The nanobody covers a patch of helices on its target, a hemerythrin-like domain-containing protein from Pseudonocardiaceae. The middle of that patch is oily, lined with leucines and a valine. Around it sits a charged rim, with arginines on some sides and glutamates on others. A good binder has to satisfy both. Every gain, loss or lack of change described here is a computational estimate, and the structures are computed models too.

Target sequence: MTLGELAAVPTPDPGVRLSRERLWDEGTRPRAPHDPGGRGYTPRQQAAGRRLIEVHDLIRAELAQLRGLLADLESGVLGAAAARDRLHTLVLRRAGTPTGGYCQAFCRLVVLHHHREDTDVFPGLRRFDPRLGAVVDRLEAEHTALHGLVDRIDRVLVEQPLDPARLRAAVDLLTDALLSHLSYEEHELVEPLARLWG

Starting nanobody: EVQLVESGGGLVQTGGSLRLSCTASGSISSFLIMGWYRQVPGTQYELVAGIYEEGYTIYEDSVKGRFTISRDNAKNTLYLQMNSLKPEDTGMYYCAGLDESTMFLSWGQGTQVTVSS

Modelled complex:
């Protein structure tokens, strides 16, 4: 069996901060021991490691779309009612779907991804490698803060009249926090997930 | 397990059009979002376009206004209409679907798109 390097390289946080506000202190993030690369990874392990980044790249694309919607609203291409409708329309089209906020309908991928992580993936990681406990605790706390920010965006979206500057401020903060969170998670979890799922 | 099979790739001149299709072996309504990814030579995979079951669409900036993603749930098929093609659009195009229950992507095997100058 030929062992190789992990092909899945964590996506770096670009480091650009659009908001003066912070949801958390990035300097307090715990780190767990990592394999220094003394053994390789099987093709199955390499594929398993890519899964996290694949979903995260979809989340990054969704975030870019939200930022585009905001730009359209700010330029006048899109009115407030149309912006709200685009963010909300999914809730009203499915039986049994909870009545959600505007951003929650648009950000559904992020919410479901975090839910699966918190309920399935993270418990598995704690059992697999207890040294990941502090990292998993921090990631769960960051999920809670991010979901609070989604709620804040929803509150801004229901204001009459809609204040584009307040929406911009909240979306800029979400951009900073979410991109930083995804990169931190990838740096800490791609290797353990390759081993756990591979 | 739902299998995804792409078709419609080929060679086309700059400014031309292609329509990619992705046919599923089962219901595509089990996917939260379906999309097209590409690997341009010398680059990593990038999302080109995505579409939720409910109709929201996501496009990479360089293809906005030129590409249109759509789905036909009755035919279990995802489409990508590509207009005003540029040599930079050359690459292997993959259909993918995010399984709502697992939150993992299922991938097709890809179809080559080559845009000649």
């Amino acid at each position: 069996m030929t062992l190789g390097e992990l092909a899945a390289v964590p996506t770096p946080d670009p480091g650009v901060r659009l908001s003066r506000e912070r949801l958390w202190d990035e300097g307090t993030r715990p780190r767990a021991p990592h394999d220094p690369g003394g053994r390789g990874y099987t093709p199955r392990q390499q594929a398993a490691g890519r899964r996290l980044i694949e979903v995260h790249d979809l989340i990054r694309a969704e975030l870019a779309q939200l930022r585009g919607l905001l730009a359209d609203l700010e330029s006048g291409v899109l009115g407030a009612a149309a912006a709200r409708d685009r963010l909300h329309t999914l809730v009203l089209r499915r039986a049994g779907t909870p009545t959600g906020g505007y951003c929650q309908a648009f950000c559904r991928l992020v919410v479901l991804h975090h839910h699966r992580e918190d309920t399935d993936v993270f418990p598995g990681l704690r059992r697999f490698d207890p040294r990941l406990g502090a990292v998993v605790d921090r990631l769960e706390a960051e999920h809670t803060a991010l979901h609070g920010l989604v709620d804040r965006i929803d509150r801004v979206l229901v204001e009459q009249p809609l204040d584009p500057a307040r929406l911009r401020a909240a979306v800029d903060l979400l951009t900073d926090a979410l991109l930083s969170h995804l990169s931190y998670e990838e740096h800490e979890l791609v290797e353990p997930l390759a081993r756990l799922w591979g | 397990e739902v299998q995804l099979v792409e078709s419609g790739g080929g060679l086309v001149q700059t400014g031309g059009s292609l329509r990619l299709s992705c046919t599923a072996s089962g219901s595509i309504s089990s996917f939260l979002i379906m999309g097209w990814y590409r690997q341009v030579p010398g680059t990593q995979y990038e999302l080109v376009a995505g579409i939720y079951e409910e109709g929201y669409t996501i496009y990479e900036d360089s293809v906005k206004g030129r590409f249109t993603i759509s789905r036909d749930n009755a035919k279990n098929t995802l489409y990508l209409q590509m207009n005003s093609l540029k040599p930079e659009d050359t690459g292997m195009y993959y259909c993918a679907g995010l399984d709502e229950s697992t939150m993992f992507l299922s991938w097709g095997q890809g179809t080559q798109v080559t845009v000649s100058s």

Residues are numbered sequentially along each chain as shown. In the starting model, the binder's L32 (CDR1) lies against the target's R108, L109 and L112, and its neighbor I33 touches L58. From CDR3, M103 covers L112, H113 and R116, F104 sits on R51 and W197, and L105 meets E54. CDR2 works the rim, with Y52 hydrogen bonding to E62 and E54 in a salt bridge with R108.

## I33P and F104R

Annotation for the binder: I33P plus F104R is predicted to make it bind the target far worse. The starting design stays the best so far. I33 rests on the target's L58, and F104 on R51 and W197. The mutant has no trustworthy docked model, so its new contacts are unknown. One likely problem is charge: R104 would bring a positive side chain to the target's R51. The pair can't be split into separate effects.

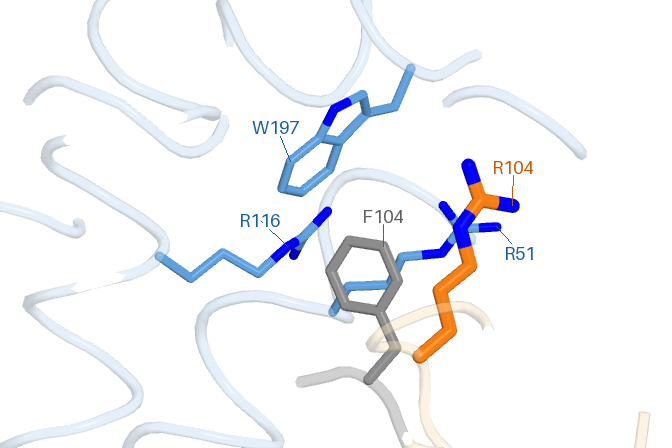
F104R laid onto the earlier design's pose, with the old side chain gray, the new one orange, and the target's R51, R116 and W197 blue. Throughout, dashed lines are the polar contacts of just the one model drawn; the text follows the consensus of the predictions, so the two can differ.

## Y59L, S101R and L105F

As for Y59L, S101R and L105F, the binder ends up binding better, by prediction. All three swaps carry forward. In CDR3, L105 touches only the target's E54, while F105 reaches E54, V55 and L58, probably because the larger aromatic ring covers more of the oily patch. In CDR2, L59 gains a hydrogen bond from its backbone to Q65. R101 is still only grazing R116. The gain belongs to the trio.

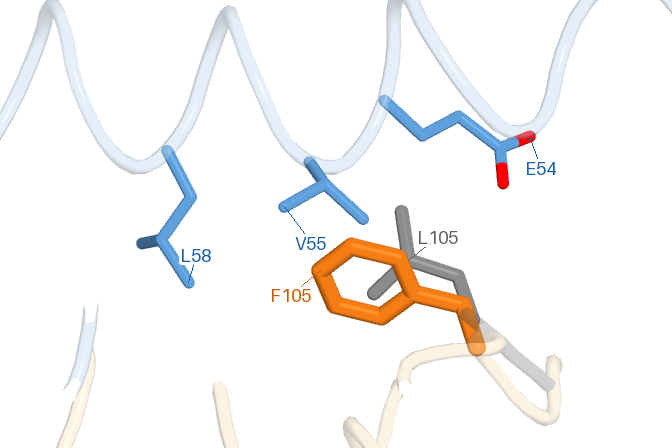
L105F beside the target's E54, V55 and L58.

## I33T, Y52A and L98D

If I had to sum up I33T, Y52A and L98D in a word, it'd be "worse", and the predicted drop is large. None is kept. In the best design so far, I33 touches the target's L58, Y52 hydrogen bonds to E62 and rests on A105, and L98 brushes V55, L58 and L109. No reliable pose emerges for the mutant. Y52A removes a ring and its hydroxyl, while L98D puts a charge near oily residues, so either could plausibly hurt.

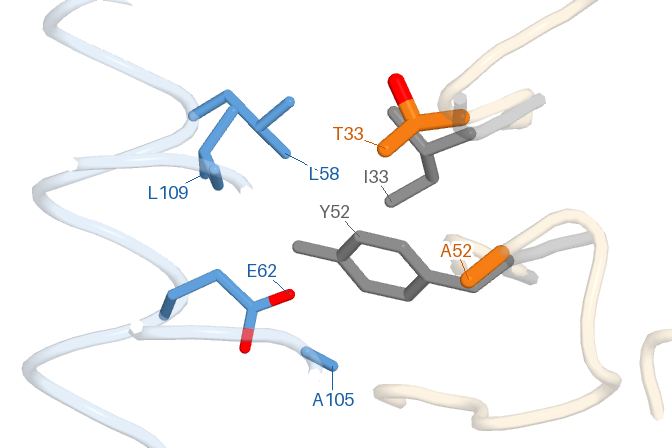
I33T and Y52A laid onto the earlier design's pose, near the target's L58, E62, A105 and L109.

## S30I, L32D and L59Y

Annotation for the binder: S30I, L32D and L59Y together are predicted to make it bind the target far worse. All three are dropped. S30 has no steady contact to lose, and L59Y restores the starting residue. L32 has more at stake, since it lies on the target's R108, L109 and L112. Aspartate could attract R108 but suits the two leucines poorly. With no dependable pose and three swaps at once, that remains a suspicion.

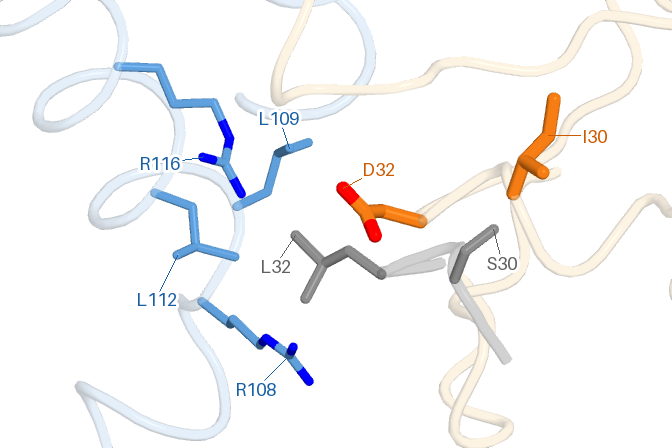
S30I and L32D near the target's R108, L109, L112 and R116.

## L32D, E53D and Y56R

As for L32D, E53D and Y56R, the binder ends up binding far worse in the computed ranking. The best design so far is unchanged. L32 again gives up an oily side chain over the target's L109 and L112. E53 merely grazes R108, and aspartate keeps its charge on a shorter side chain. Y56 loses the ring that rests on A105. The model finds no convincing pose, and the three effects can't be separated.

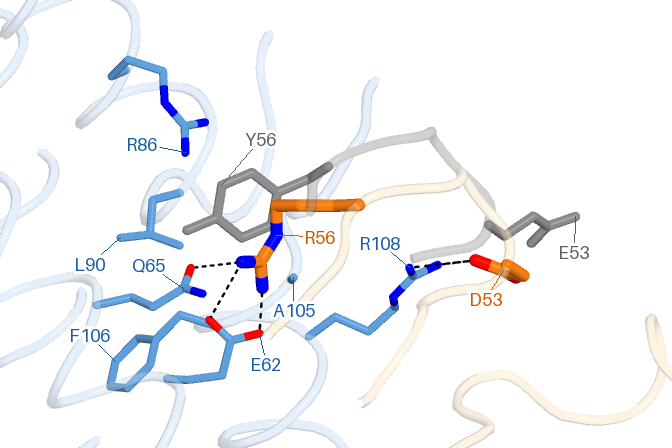
E53D and Y56R near the target's E62, Q65, R86, L90, A105, F106 and R108.

## M103I

If I had to sum up M103I in a word, it'd be "worse", by a large predicted margin. M103 stays. This swap is made alone, so the result belongs to it. M103, in CDR3, covers the target's L112, H113 and R116. Isoleucine is oily too, so polarity isn't an obvious culprit. Its shorter, branched shape may fill the site less well, but without a reliable pose the contacts can't confirm that.

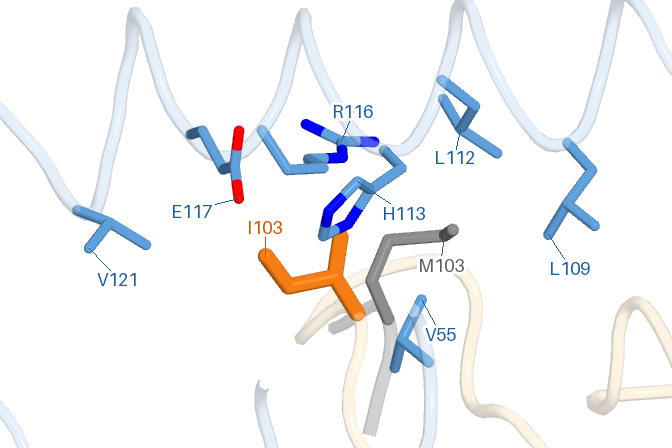
M103I near the target's V55, L109, L112, H113, R116, E117 and V121.

## Y52F and L98K

Annotation for the binder: Y52F with L98K is predicted to make it bind the target far worse. Neither swap is kept. Phenylalanine keeps the ring of Y52 but not the hydroxyl, so it can't replace the side-chain hydrogen bond to the target's E62. L98K places a charge beside V55, L58 and L109, which are all oily. Either change could matter, and the mutant has no confident model to help choose between them.

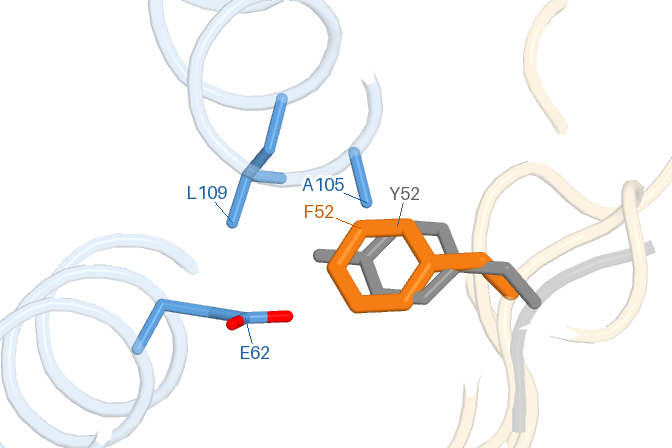
Y52F laid onto the earlier design's pose, near the target's E62, A105 and L109.

## I58F

As for I58F, the binder ends up binding worse, according to the prediction. I58 is retained. In CDR2, I58 touches the target's E62 and Q65, whereas F58 touches only Q65. Elsewhere, the binder's E54 loses its salt bridge with R108. A bulky, oily ring has little to offer a site made of polar residues, which may be why the swap doesn't pay.

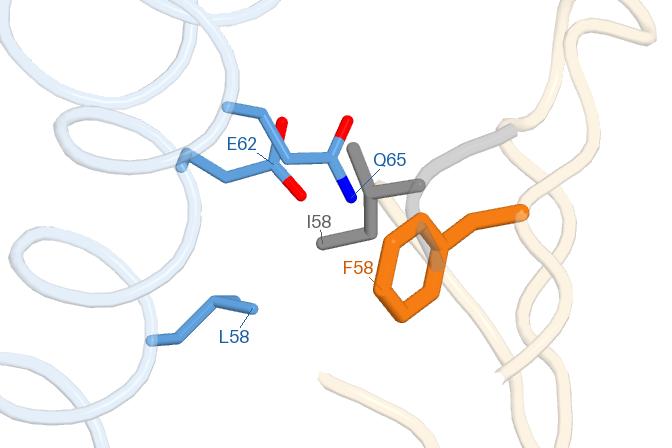
I58F beside the target's L58, E62 and Q65.

## Y56R and F105W

If I had to sum up Y56R and F105W in a word, it'd be "worse", again with a large predicted drop. Both are dropped. R56 does form a salt bridge with the target's E62 and touches L90, but Y56's contact with A105 goes. W105 keeps only L58, where F105 also reaches E54 and V55. The binder's E54 loses its salt bridge with R108 as well. New contacts appear elsewhere, yet they don't seem to compensate.

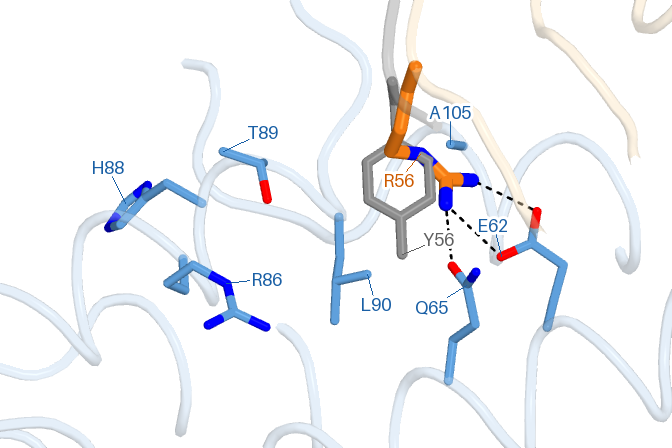
Y56R near the target's E62, Q65, R86, H88, T89, L90 and A105.

## E54H, Y56E and T102W

Annotation for the binder: E54H, Y56E and T102W are predicted to make it bind the target far worse. The best design so far keeps E54, Y56 and T102. E54 forms a salt bridge with the target's R108, and histidine can't supply that negative charge. Y56 rests on A105, while T102 offers a backbone hydrogen bond to R116. Losing the E54 charge is a reasonable suspect, but the swaps come together and no trusted pose exists.

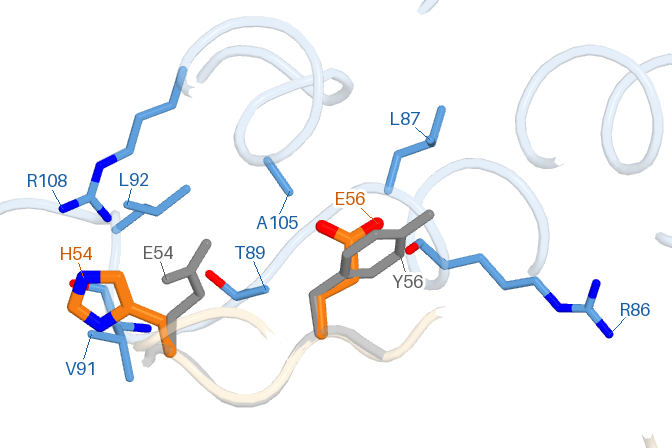
E54H and Y56E laid onto the earlier design's pose, near the target's R86, L87, T89, V91, L92, A105 and R108.

## S30R and E100M

As for S30R and E100M, the binder ends up binding far better, by prediction. Both carry forward. The contacts don't readily explain it. R30 has no steady partner, and M100 only grazes the target's R108 and L112, where E100 had a salt bridge with R108. Meanwhile, the binder's E54 gains contact with Q104 and a side-chain hydrogen bond to the backbone of A105. That may help, but neither swap can claim the credit alone.

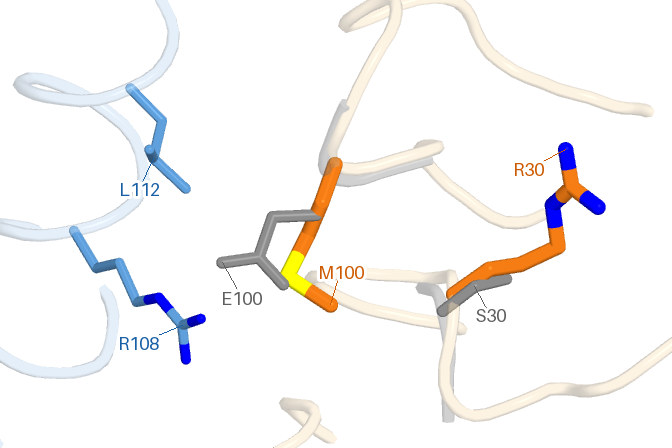
S30R and E100M near the target's R108 and L112.

## Y52K, I58Y and F105N

If I had to sum up Y52K, I58Y and F105N in a word, it'd be "worse", with a large predicted loss. None is kept. Y52 hydrogen bonds to the target's E62, I58 touches E62, and F105 covers E54, V55 and L58. Asparagine is small and polar, a poor match for that last, partly oily site. This may contribute, but no reliable pose separates the three effects.

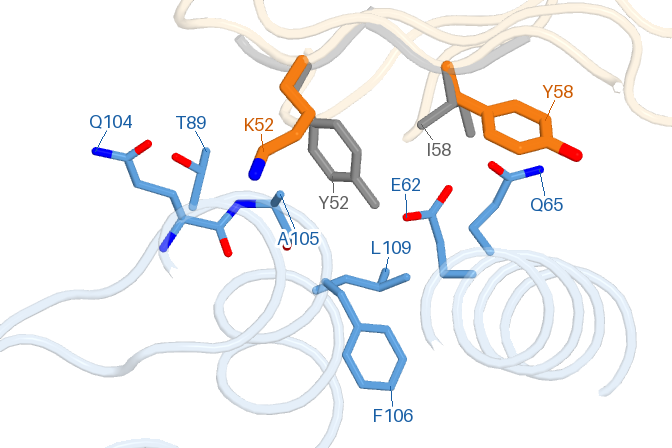
Y52K and I58Y laid onto the earlier design's pose, near the target's E62, Q65, T89, Q104, A105, F106 and L109.

## I58R

Annotation for the binder: I58R is predicted to make it bind the target better. R58 carries forward, and as a lone swap it owns the result. I58 merely rests on the target's E62. R58 touches both E62 and Q65 and adds a salt bridge with E62. The opposite charges offer a simple likely reason for the gain. Y52 no longer rests on E62, though it keeps its hydrogen bond there.

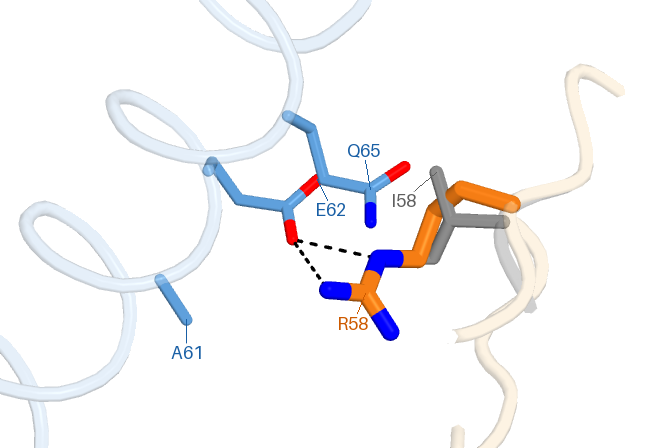
I58R beside the target's A61, E62 and Q65.

## L32E and F104M

As for L32E and F104M, the binder ends up binding far worse in the prediction. L32 and F104 stay. E32 makes a salt bridge with the target's R108 but gives up L109 and L112. M104 still touches R51 but loses W197. The new charge pair apparently doesn't repay the lost oily and aromatic contacts, though the share owed to each swap is unknown.

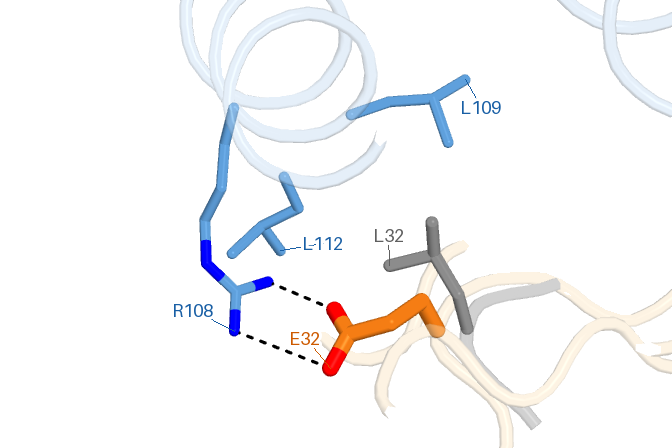
L32E near the target's R108, L109 and L112.

## Y52F and Y56L

If I had to sum up Y52F and Y56L in a word, it'd be "worse", as a prediction. Both tyrosines are retained. F52 still rests on the target's E62 and A105 but loses the hydrogen bond to E62. L56 shifts to Y102, giving up a hydrogen bond to R86 and contacts with R86, T89 and A105. L59's backbone hydrogen bond to Q65 also disappears. Losing the tyrosine hydroxyls is a likely shared cause.

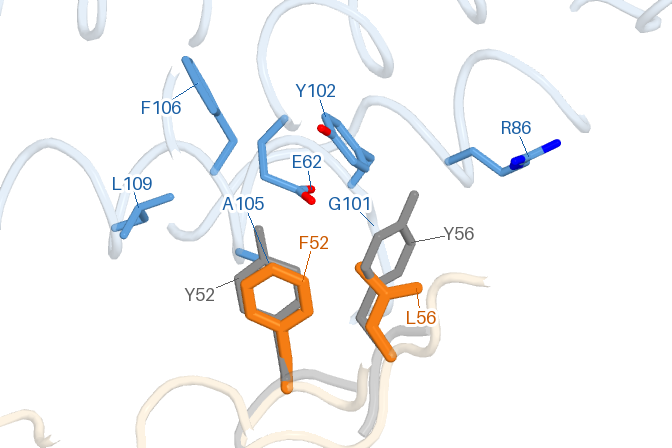
Y52F and Y56L near the target's E62, R86, G101, Y102, A105, F106 and L109.

## L32D

Annotation for the binder: L32D is predicted to make it bind the target far worse. L32 stays. Here the swap stands alone, so the loss is its own. Leucine covers the target's R108, L109 and L112. Aspartate is smaller and charged, and the nearby R108 evidently doesn't make up for a poor match to the two leucines. The mutant has no dependable pose, so this remains an inference.

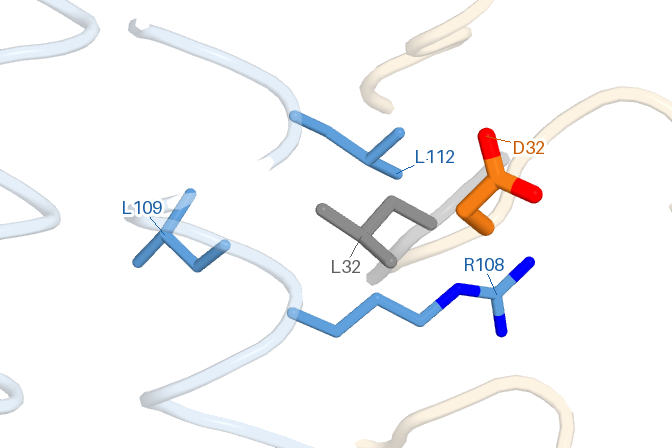
L32D laid onto the earlier design's pose, near the target's R108, L109 and L112.

## R58E

As for R58E, the binder ends up binding far worse, by prediction. R58 is retained. It forms a salt bridge with the target's E62 and also touches Q65. Glutamate reverses the charge, so E58 would face another negative side chain. Repulsion is the likely reason, although the model gives no reliable pose to show it.

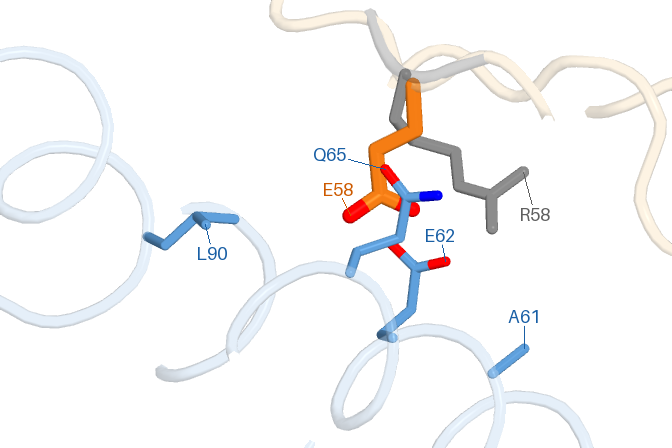
R58E laid onto the earlier design's pose, near the target's A61, E62, Q65 and L90.

## The overall best

The overall best is the I58R mutant, which carries S30R, I58R, Y59L, E100M, S101R and L105F. It is predicted to bind far better than the starting design, with a confident modelled interface.

Its sequence: EVQLVESGGGLVQTGGSLRLSCTASGSISRFLIMGWYRQVPGTQYELVAGIYEEGYTRLEDSVKGRFTISRDNAKNTLYLQMNSLKPEDTGMYYCAGLDMRTMFFSWGQGTQVTVSS

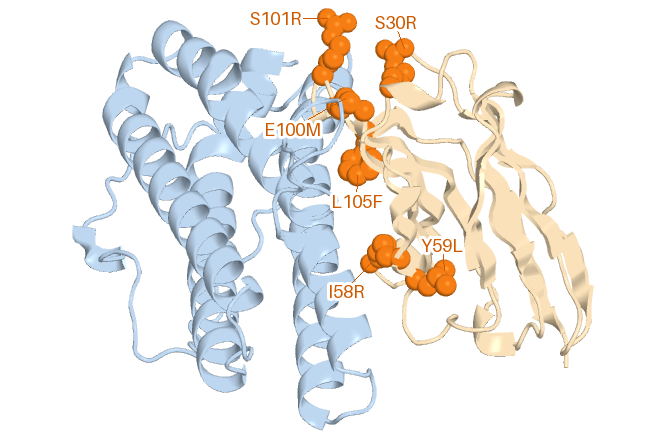
The whole complex, with the target pale blue, the binder pale orange, and the side chains that differ from the start shown as orange spheres.

## What this target wants from a binder

The predictions favor an oily core on the binder. L32 should stay oily over the target's L109 and L112: aspartate fails there alone, and glutamate fares badly alongside F104M despite pairing with R108. M103 also deserves protection, since even isoleucine is costly.

At 105, phenylalanine looks well suited to E54 and L58, while tryptophan and asparagine appear only in losing combinations. An aromatic at 104 suits R51 and W197, and I33 suits L58, but the evidence for both comes from paired or grouped swaps.

Around the rim, charge matters most clearly at 58. Arginine opposite the target's E62 is favored, phenylalanine is worse, and glutamate is far worse. Keeping E54 opposite R108 also looks sensible, though its replacement was never tried alone.

Tyrosines at 52 and 56 can hydrogen bond to E62 and R86. Every replacement there accompanies a loss, always with other swaps, so keeping both is the cautious choice. The benefit of S30R with E100M is large in prediction but poorly explained, so it is better treated as a pair than as a rule.